Scientist: The target is an ACT domain-containing protein from Tetrasphaera, possibly just one domain of it.

Target sequence: MAGASGVPGASGVSGTPGQARALVVPQAADDATVLEVRADDRLGLLHELGMTFARAGLSVRSAHIATYAGQTLDTFYLTEFGGRLLEPAKVAQVVAMVIDTCDGHPPA

Starting minibinder: GVEVTIEAKTFKRIFTLYPKENGIVAEIDVEDRKKYDDLTDDEKRGALMTQMSILATIKALGNLEDVLEFLEREKKILN

Predicted structure:
């Protein structure tokens, strides 16, 4: 099937070495930034994502975790530790950090 | 879905489980958001890591019966 790995370009981070995608879902919640993450599932990925969020100073208020055909499809409801919504520049930073984590490129 | 509430020392978490043919979908929420927001940054970091560890285990088990058994054990440890 042609086009099985389409890169939508929604978050502007395309052409990465891996297959990970992170997409901000606009207007999905009033009090959180909603981030949808799709990546090849692997042992320890959720734990590494937790560390990534902690380094960025973020809380996961709620999450929806699913796996389909070896891919994870996870949705995270994120705020700053203080409960504030993430500013757009922070969102872009977090998206990049999440993609790096999913592709096996640990921070630092 | 099937709900399981786990109360830690400082706040309650609600896990909602949706069994699927090839696995399990899990949702987590905090029952009392105001109480969660009052936690210190260190407490929020610890809560995050505990939460993510539980979610990772739910995903790895992948079926409702095993997940319910695991969560019942976690309730005893955390409560």
């Amino acid at each position: 099937m042609a086009g099985a790995s389409g890169v939508p370009g929604a978050s502007g981070v395309s052409g990465t070495p891996g297959q990970a995608r992170a997409l901000v879902v606009p207007q999905a919640a009033d009090d959180a930034t909603v981030l949808e993450v799709r990546a090849d599932d692997r042992l320890g990925l959720l734990h590494e994502l937790g560390m990534t969020f902690a380094r960025a100073g973020l809380s996961v208020r709620s999450a929806h975790i699913a796996t389909y055909a070896g891919q994870t499809l996870d949705t995270f409801y994120l705020t700053e530790f203080g409960g504030r919504l993430l500013e757009p520049a922070k969102v872009a930073q977090v998206v990049a950090m999440v993609i790096d984590t999913c592709d096996g490129h640990p921070p630092a | 879905g099937v709900e399981v509430t786990i109360e830690a020392k400082t706040f309650k978490r609600i896990f909602t489980l949706y069994p699927k043919e090839n696995g399990i979908v899990a949702e987590i929420d905090v029952e009392d958001r105001k109480k969660y927001d009052d936690l210190t940054d260190d407490e929020k970091r610890g809560a995050l890591m505990t939460q993510m560890s539980i979610l990772a285990t739910i995903k790895a088990l992948g079926n409702l019966e095993d997940v319910l058994e695991f969560l019942e054990r976690e309730k005893k440890i955390l409560n």

Colleague: All structures and effects here are computed, and none is measured experimentally.

Scientist: What does G23->Y do, in a loop of the binder?

Colleague: It is predicted to be strongly advantageous, and this mutant becomes the current lead. Glycine has no steady target contact, while tyrosine just brushes target T67. Elsewhere, binder V30 gains a backbone hydrogen bond with target R61, and binder K44 loses its bond to target F81. So light a touch hardly explains the gain; replacing a flexible glycine may help settle the neighbouring strand.

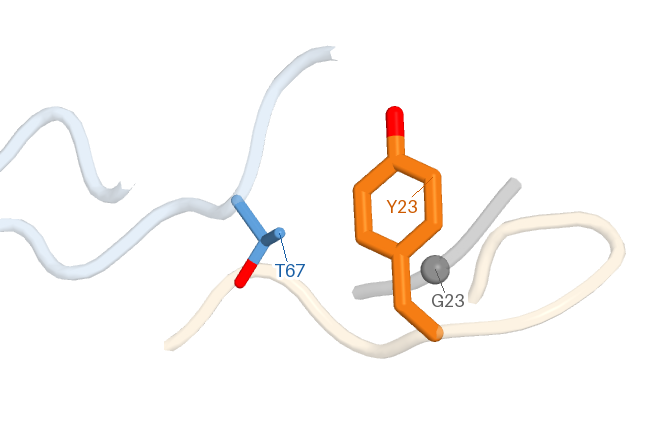
G23->Y beside target T67, with the old side chain in gray, the new one in orange and target residues in blue. These views use one predicted model apiece and draw its polar contacts as dashes; the text goes by what most predictions agree on, which may be fewer bonds.

Scientist: With Y23 in place, what about Q51->F in the binder's second helix?

Colleague: That is predicted to be very damaging. Glutamine hydrogen-bonds to the backbone of target V60. Phenylalanine rests against V60 but cannot make that bond, so it probably leaves a backbone polar group without a partner.

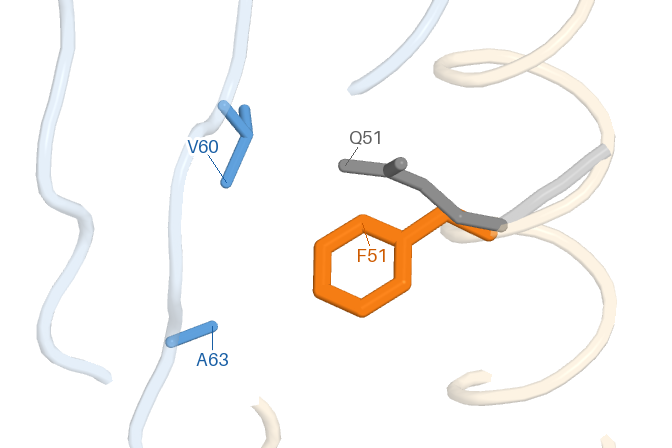
Q51->F with target V60 and A63.

Scientist: And Y23->G + M52->F?

Colleague: The pair is predicted to be severely damaging. On the second helix, binder M52 sits against target L46, G50 and F76; phenylalanine keeps these and also reaches L49, F53 and V60. But restoring glycine undoes the earlier gain, and the backbone bond between binder V30 and target R61 disappears. That reversal could explain the drop, so F52 cannot be judged separately.

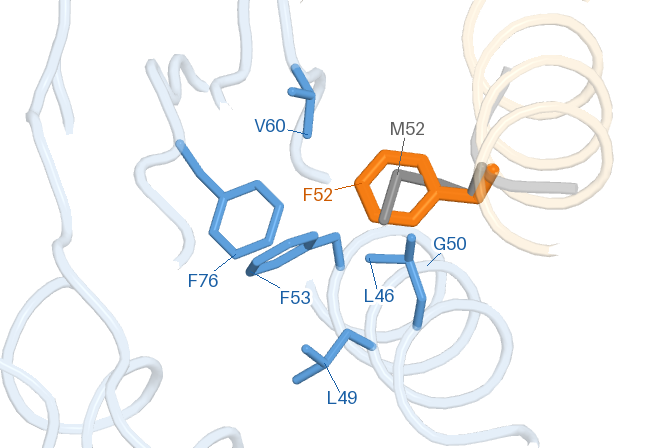
M52->F among target L46, L49, G50, F53, V60 and F76.

Scientist: How does M52->K + L55->R fare, both on that helix?

Colleague: It is predicted to be highly damaging, and the binder has no reliable placement on the target. In the current lead, M52 covers the nonpolar patch around target L46 and F76, and L55 lies against target I65. Burying positive charges there is probably costly, though the blame cannot be divided between them.

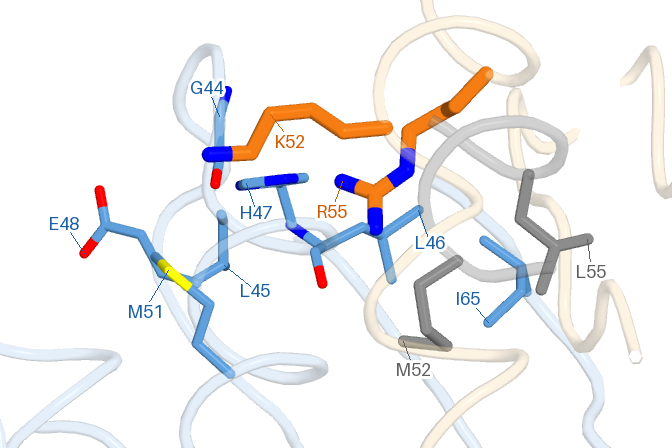
M52->K + L55->R laid onto the earlier design's pose, near target L46, H47, M51 and I65.

Scientist: What happens with I28->F, in the binder's third strand?

Colleague: The substitution is predicted to be damaging. Isoleucine contacts target A63 and pairs with its backbone, whereas phenylalanine does both with target R61. Binder A26 loses its backbone bond to target I65, and binder N22 gains one to target T67. The strand appears to slide along the target, perhaps because the ring fits poorly in the original position.

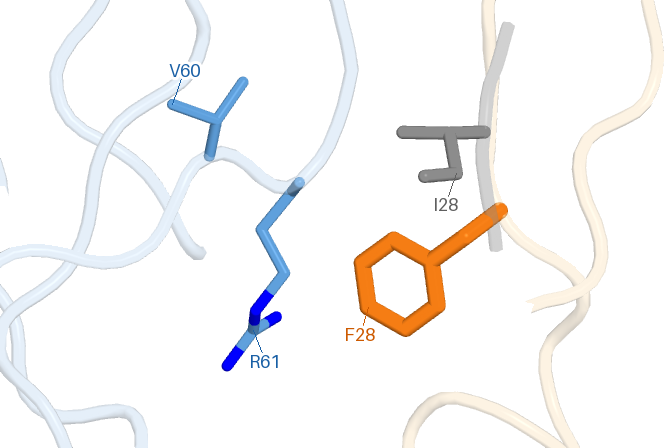
I28->F with target V60 and R61, the old binder laid onto the new pose.

Scientist: And V25->L, on the same strand?

Colleague: That one is predicted to be tolerated, with no real change, so the current lead stays. Valine touches target H64 and A66; leucine keeps only H64. Binder A26 and E27 lose their bonds to target I65 and H64, but binder N22 bonds to target T67 and Y23 to H64. The new contacts seem to offset the lost ones.

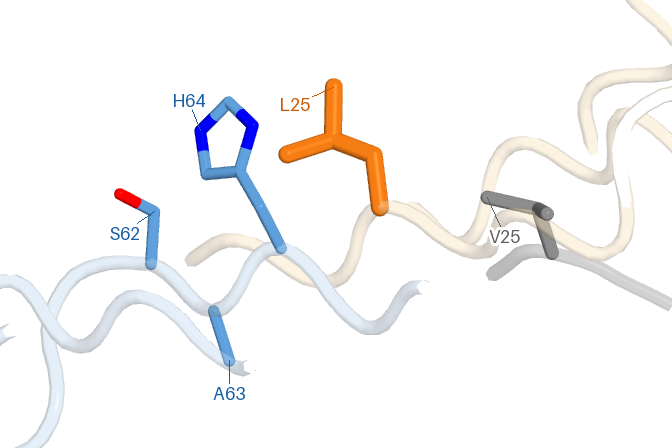
V25->L with target S62, A63 and H64, the old binder laid onto the new pose.

Scientist: What about K59->A, late in the second helix?

Colleague: It is predicted to be heavily damaging. Lysine forms a salt bridge with target D41 and a hydrogen bond to target T72. Alanine makes neither and only grazes target T67. This suggests that the site needs both reach and positive charge.

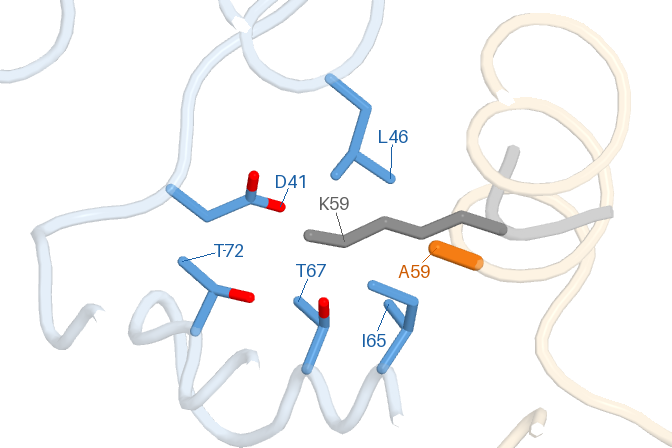
K59->A with target D41, L46, I65, T67 and T72.

Scientist: Suppose the mutant is A56->R + K59->S.

Colleague: This is also predicted to be very damaging. Binder R56 touches target L46, as alanine does. Serine hydrogen-bonds to target T67, but the links to target D41 and T72 are gone. Losing lysine may be enough to explain the result, leaving the effect of R56 unknown.

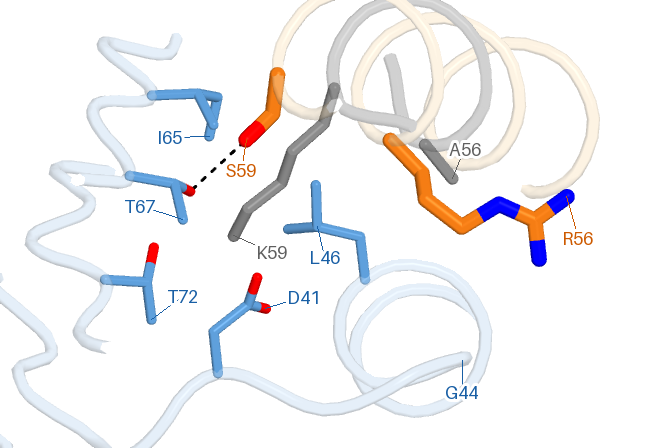
A56->R + K59->S with target D41, L46, T67 and T72.

Scientist: Next is V25->A + R33->K, in the third strand and the loop after it.

Colleague: Together they are predicted to be damaging. Alanine keeps target A66 but no longer reaches H64. Binder R33 makes a salt bridge with target D31, hydrogen-bonds to S62 and lies against the like-charged R61; lysine here only skims R61. Both positions lose contacts, so either could contribute.

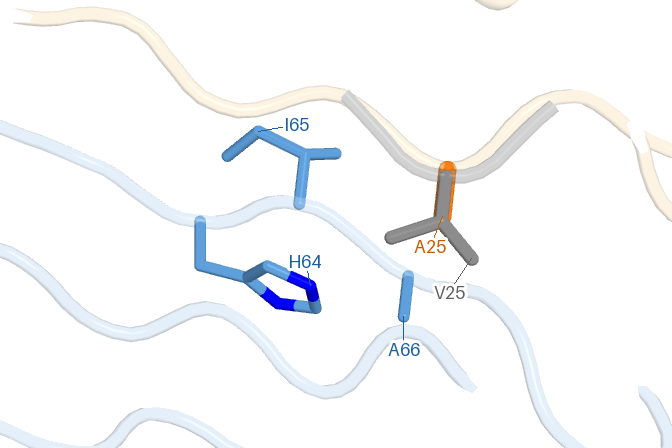
V25->A with target H64, I65 and A66.

Scientist: What does M52->R do alone?

Colleague: It is predicted to be severely damaging, with no trustworthy bound arrangement. Methionine's flexible, nonpolar chain suits target L46, G50 and F76, which offer no counter-charge to arginine. As with the mutant containing K52, the likely problem is a charge in a hydrophobic site, and here a single substitution suffices.

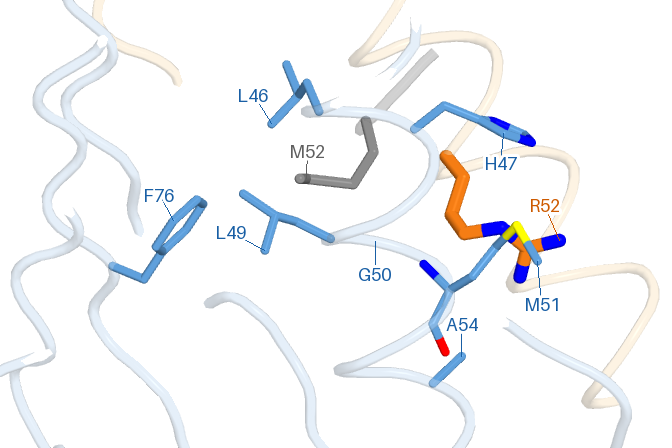
M52->R with target L46, G50, F76 and their neighbours.

Scientist: And Q51->M?

Colleague: The change is predicted to be damaging, though less so than phenylalanine. Methionine is close to glutamine in size and touches target V60, yet the hydrogen bond to that backbone is again missing. Similar shape apparently cannot replace the amide.

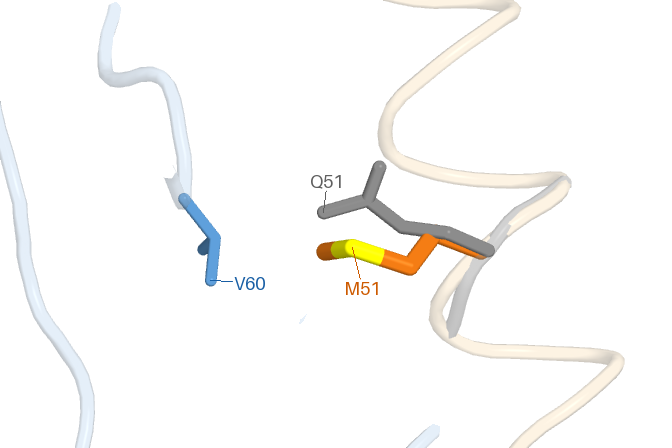
Q51->M beside target V60.

Scientist: How about R33->K by itself?

Colleague: It is predicted to be damaging. Lysine now retains the salt bridge to target D31 and the contact with R61, but lacks arginine's hydrogen bond to target S62. Arginine's broad guanidinium group probably serves several partners better. This substitution could also account for the decline seen with V25->A + R33->K.

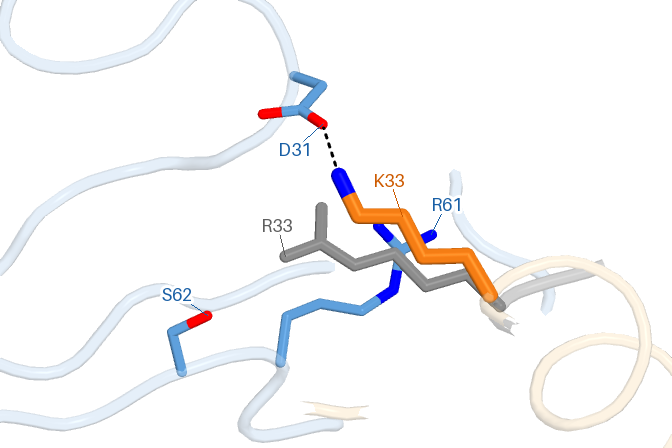
R33->K with target D31, R61 and S62.

Scientist: What of D37->V + R45->W, in the first and second helices?

Colleague: That combination is predicted to be strongly damaging. Valine gives up the salt bridge from binder D37 to target R61. Binder R45 lies against target A54 and F81, while tryptophan keeps only A54, and binder M52 loses touch with target F76. The lost charge pairing, the bulky ring or both may be responsible.

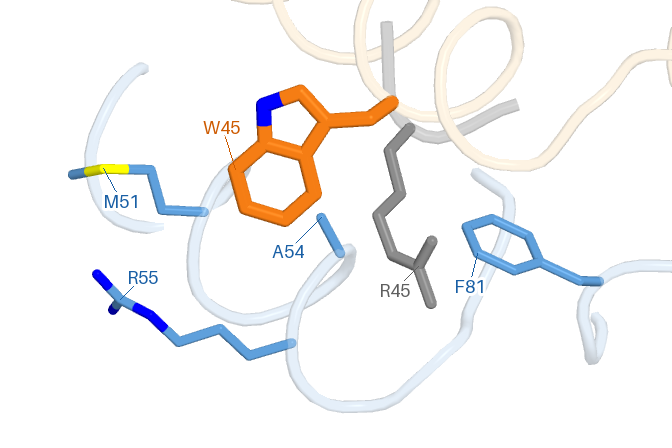
R45->W with target M51, A54, R55 and F81.

Scientist: And D32->N + A60->E, in the third strand and second helix?

Colleague: This mutant is predicted to be advantageous and becomes the current lead, keeping Y23. Neither residue at binder position 32 has a steady target contact. Nor does A60, but glutamate reaches target L43, presumably with the nonpolar part of its chain. That contact may help, as may removing the charge at 32; neither substitution is tested alone.

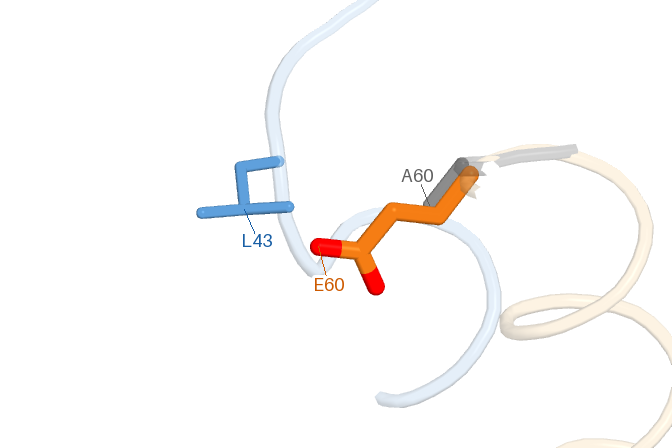
A60->E beside target L43.

Scientist: On that background, what does Q51->K do?

Colleague: It is predicted to be very damaging. Lysine makes only glancing contact with target V60 and does not reproduce glutamine's bond to its backbone. The binder's strand also loses the bonds from A26 to target I65 and from E27 to target H64. Every replacement at 51 drops the V60 bond, which points to the neutral amide as what matters.

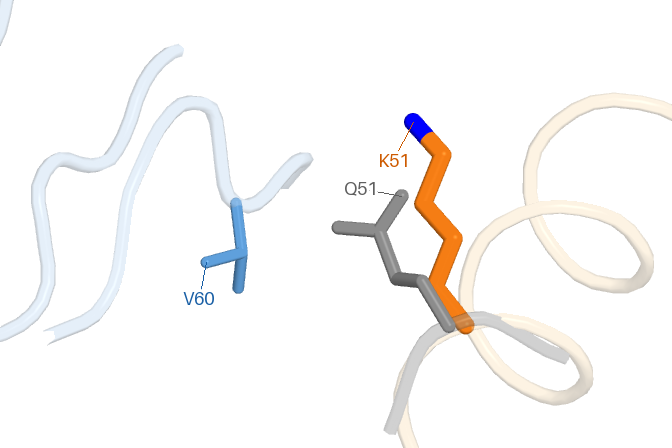
Q51->K beside target V60.

Scientist: And I28->V?

Colleague: Valine is predicted to be tolerated, leaving things about level, and is not carried forward. Isoleucine touches target S62 and A63; with valine, the backbone pairing moves from A63 to R61. Binder A26 loses its bond to target I65, while binder N22 and Y23 gain bonds to target T67 and H64. Phenylalanine produces a similar slide, so its penalty may come from its bulk more than from the shift.

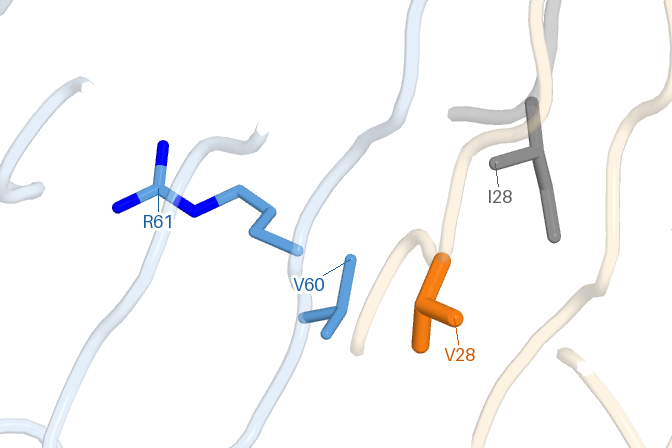
I28->V with target V60 and R61, the old binder laid onto the new pose.

Scientist: Which design is best overall?

Colleague: The one carrying G23->Y + D32->N + A60->E. It is predicted to be far better than the start, with a confidently modelled interface, in which Y23 now rests against target Y68.

Final sequence: GVEVTIEAKTFKRIFTLYPKENYIVAEIDVENRKKYDDLTDDEKRGALMTQMSILATIKELGNLEDVLEFLEREKKILN

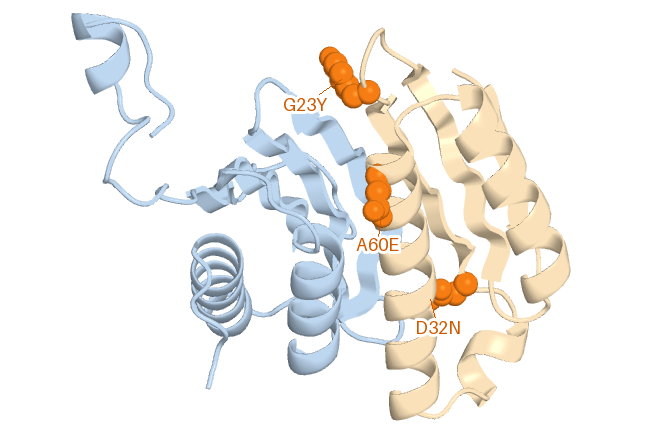
The final complex, with the target in pale blue, the binder in pale orange and the side chains that differ from the start as orange spheres.

Scientist: So what does this target want from a binder?

Colleague: The predictions favor a strand paired with the target's exposed strand edge, plus a helix covering the nonpolar face beside it. Binder A26, I28 and V30 make backbone bonds to target I65, A63 and R61. Moderate aliphatic side chains suit 25 and 28, and tyrosine is preferred to glycine at 23.

On the helix, binder L48, M49, M52 and L55 supply hydrophobic contact, with M52 against target L46, G50 and F76. The polar anchors are glutamine at 51, for the backbone of target V60, and lysine at 59, for target D41. Arginine is favored over lysine at 33, although it has no steady contact in the final model, and N32 and E60 are supported only as a pair.

The predictions argue against positive charge at 52, an aromatic ring at 28, a short side chain at 59, and trading the amide at 51 for a nonpolar or positively charged group.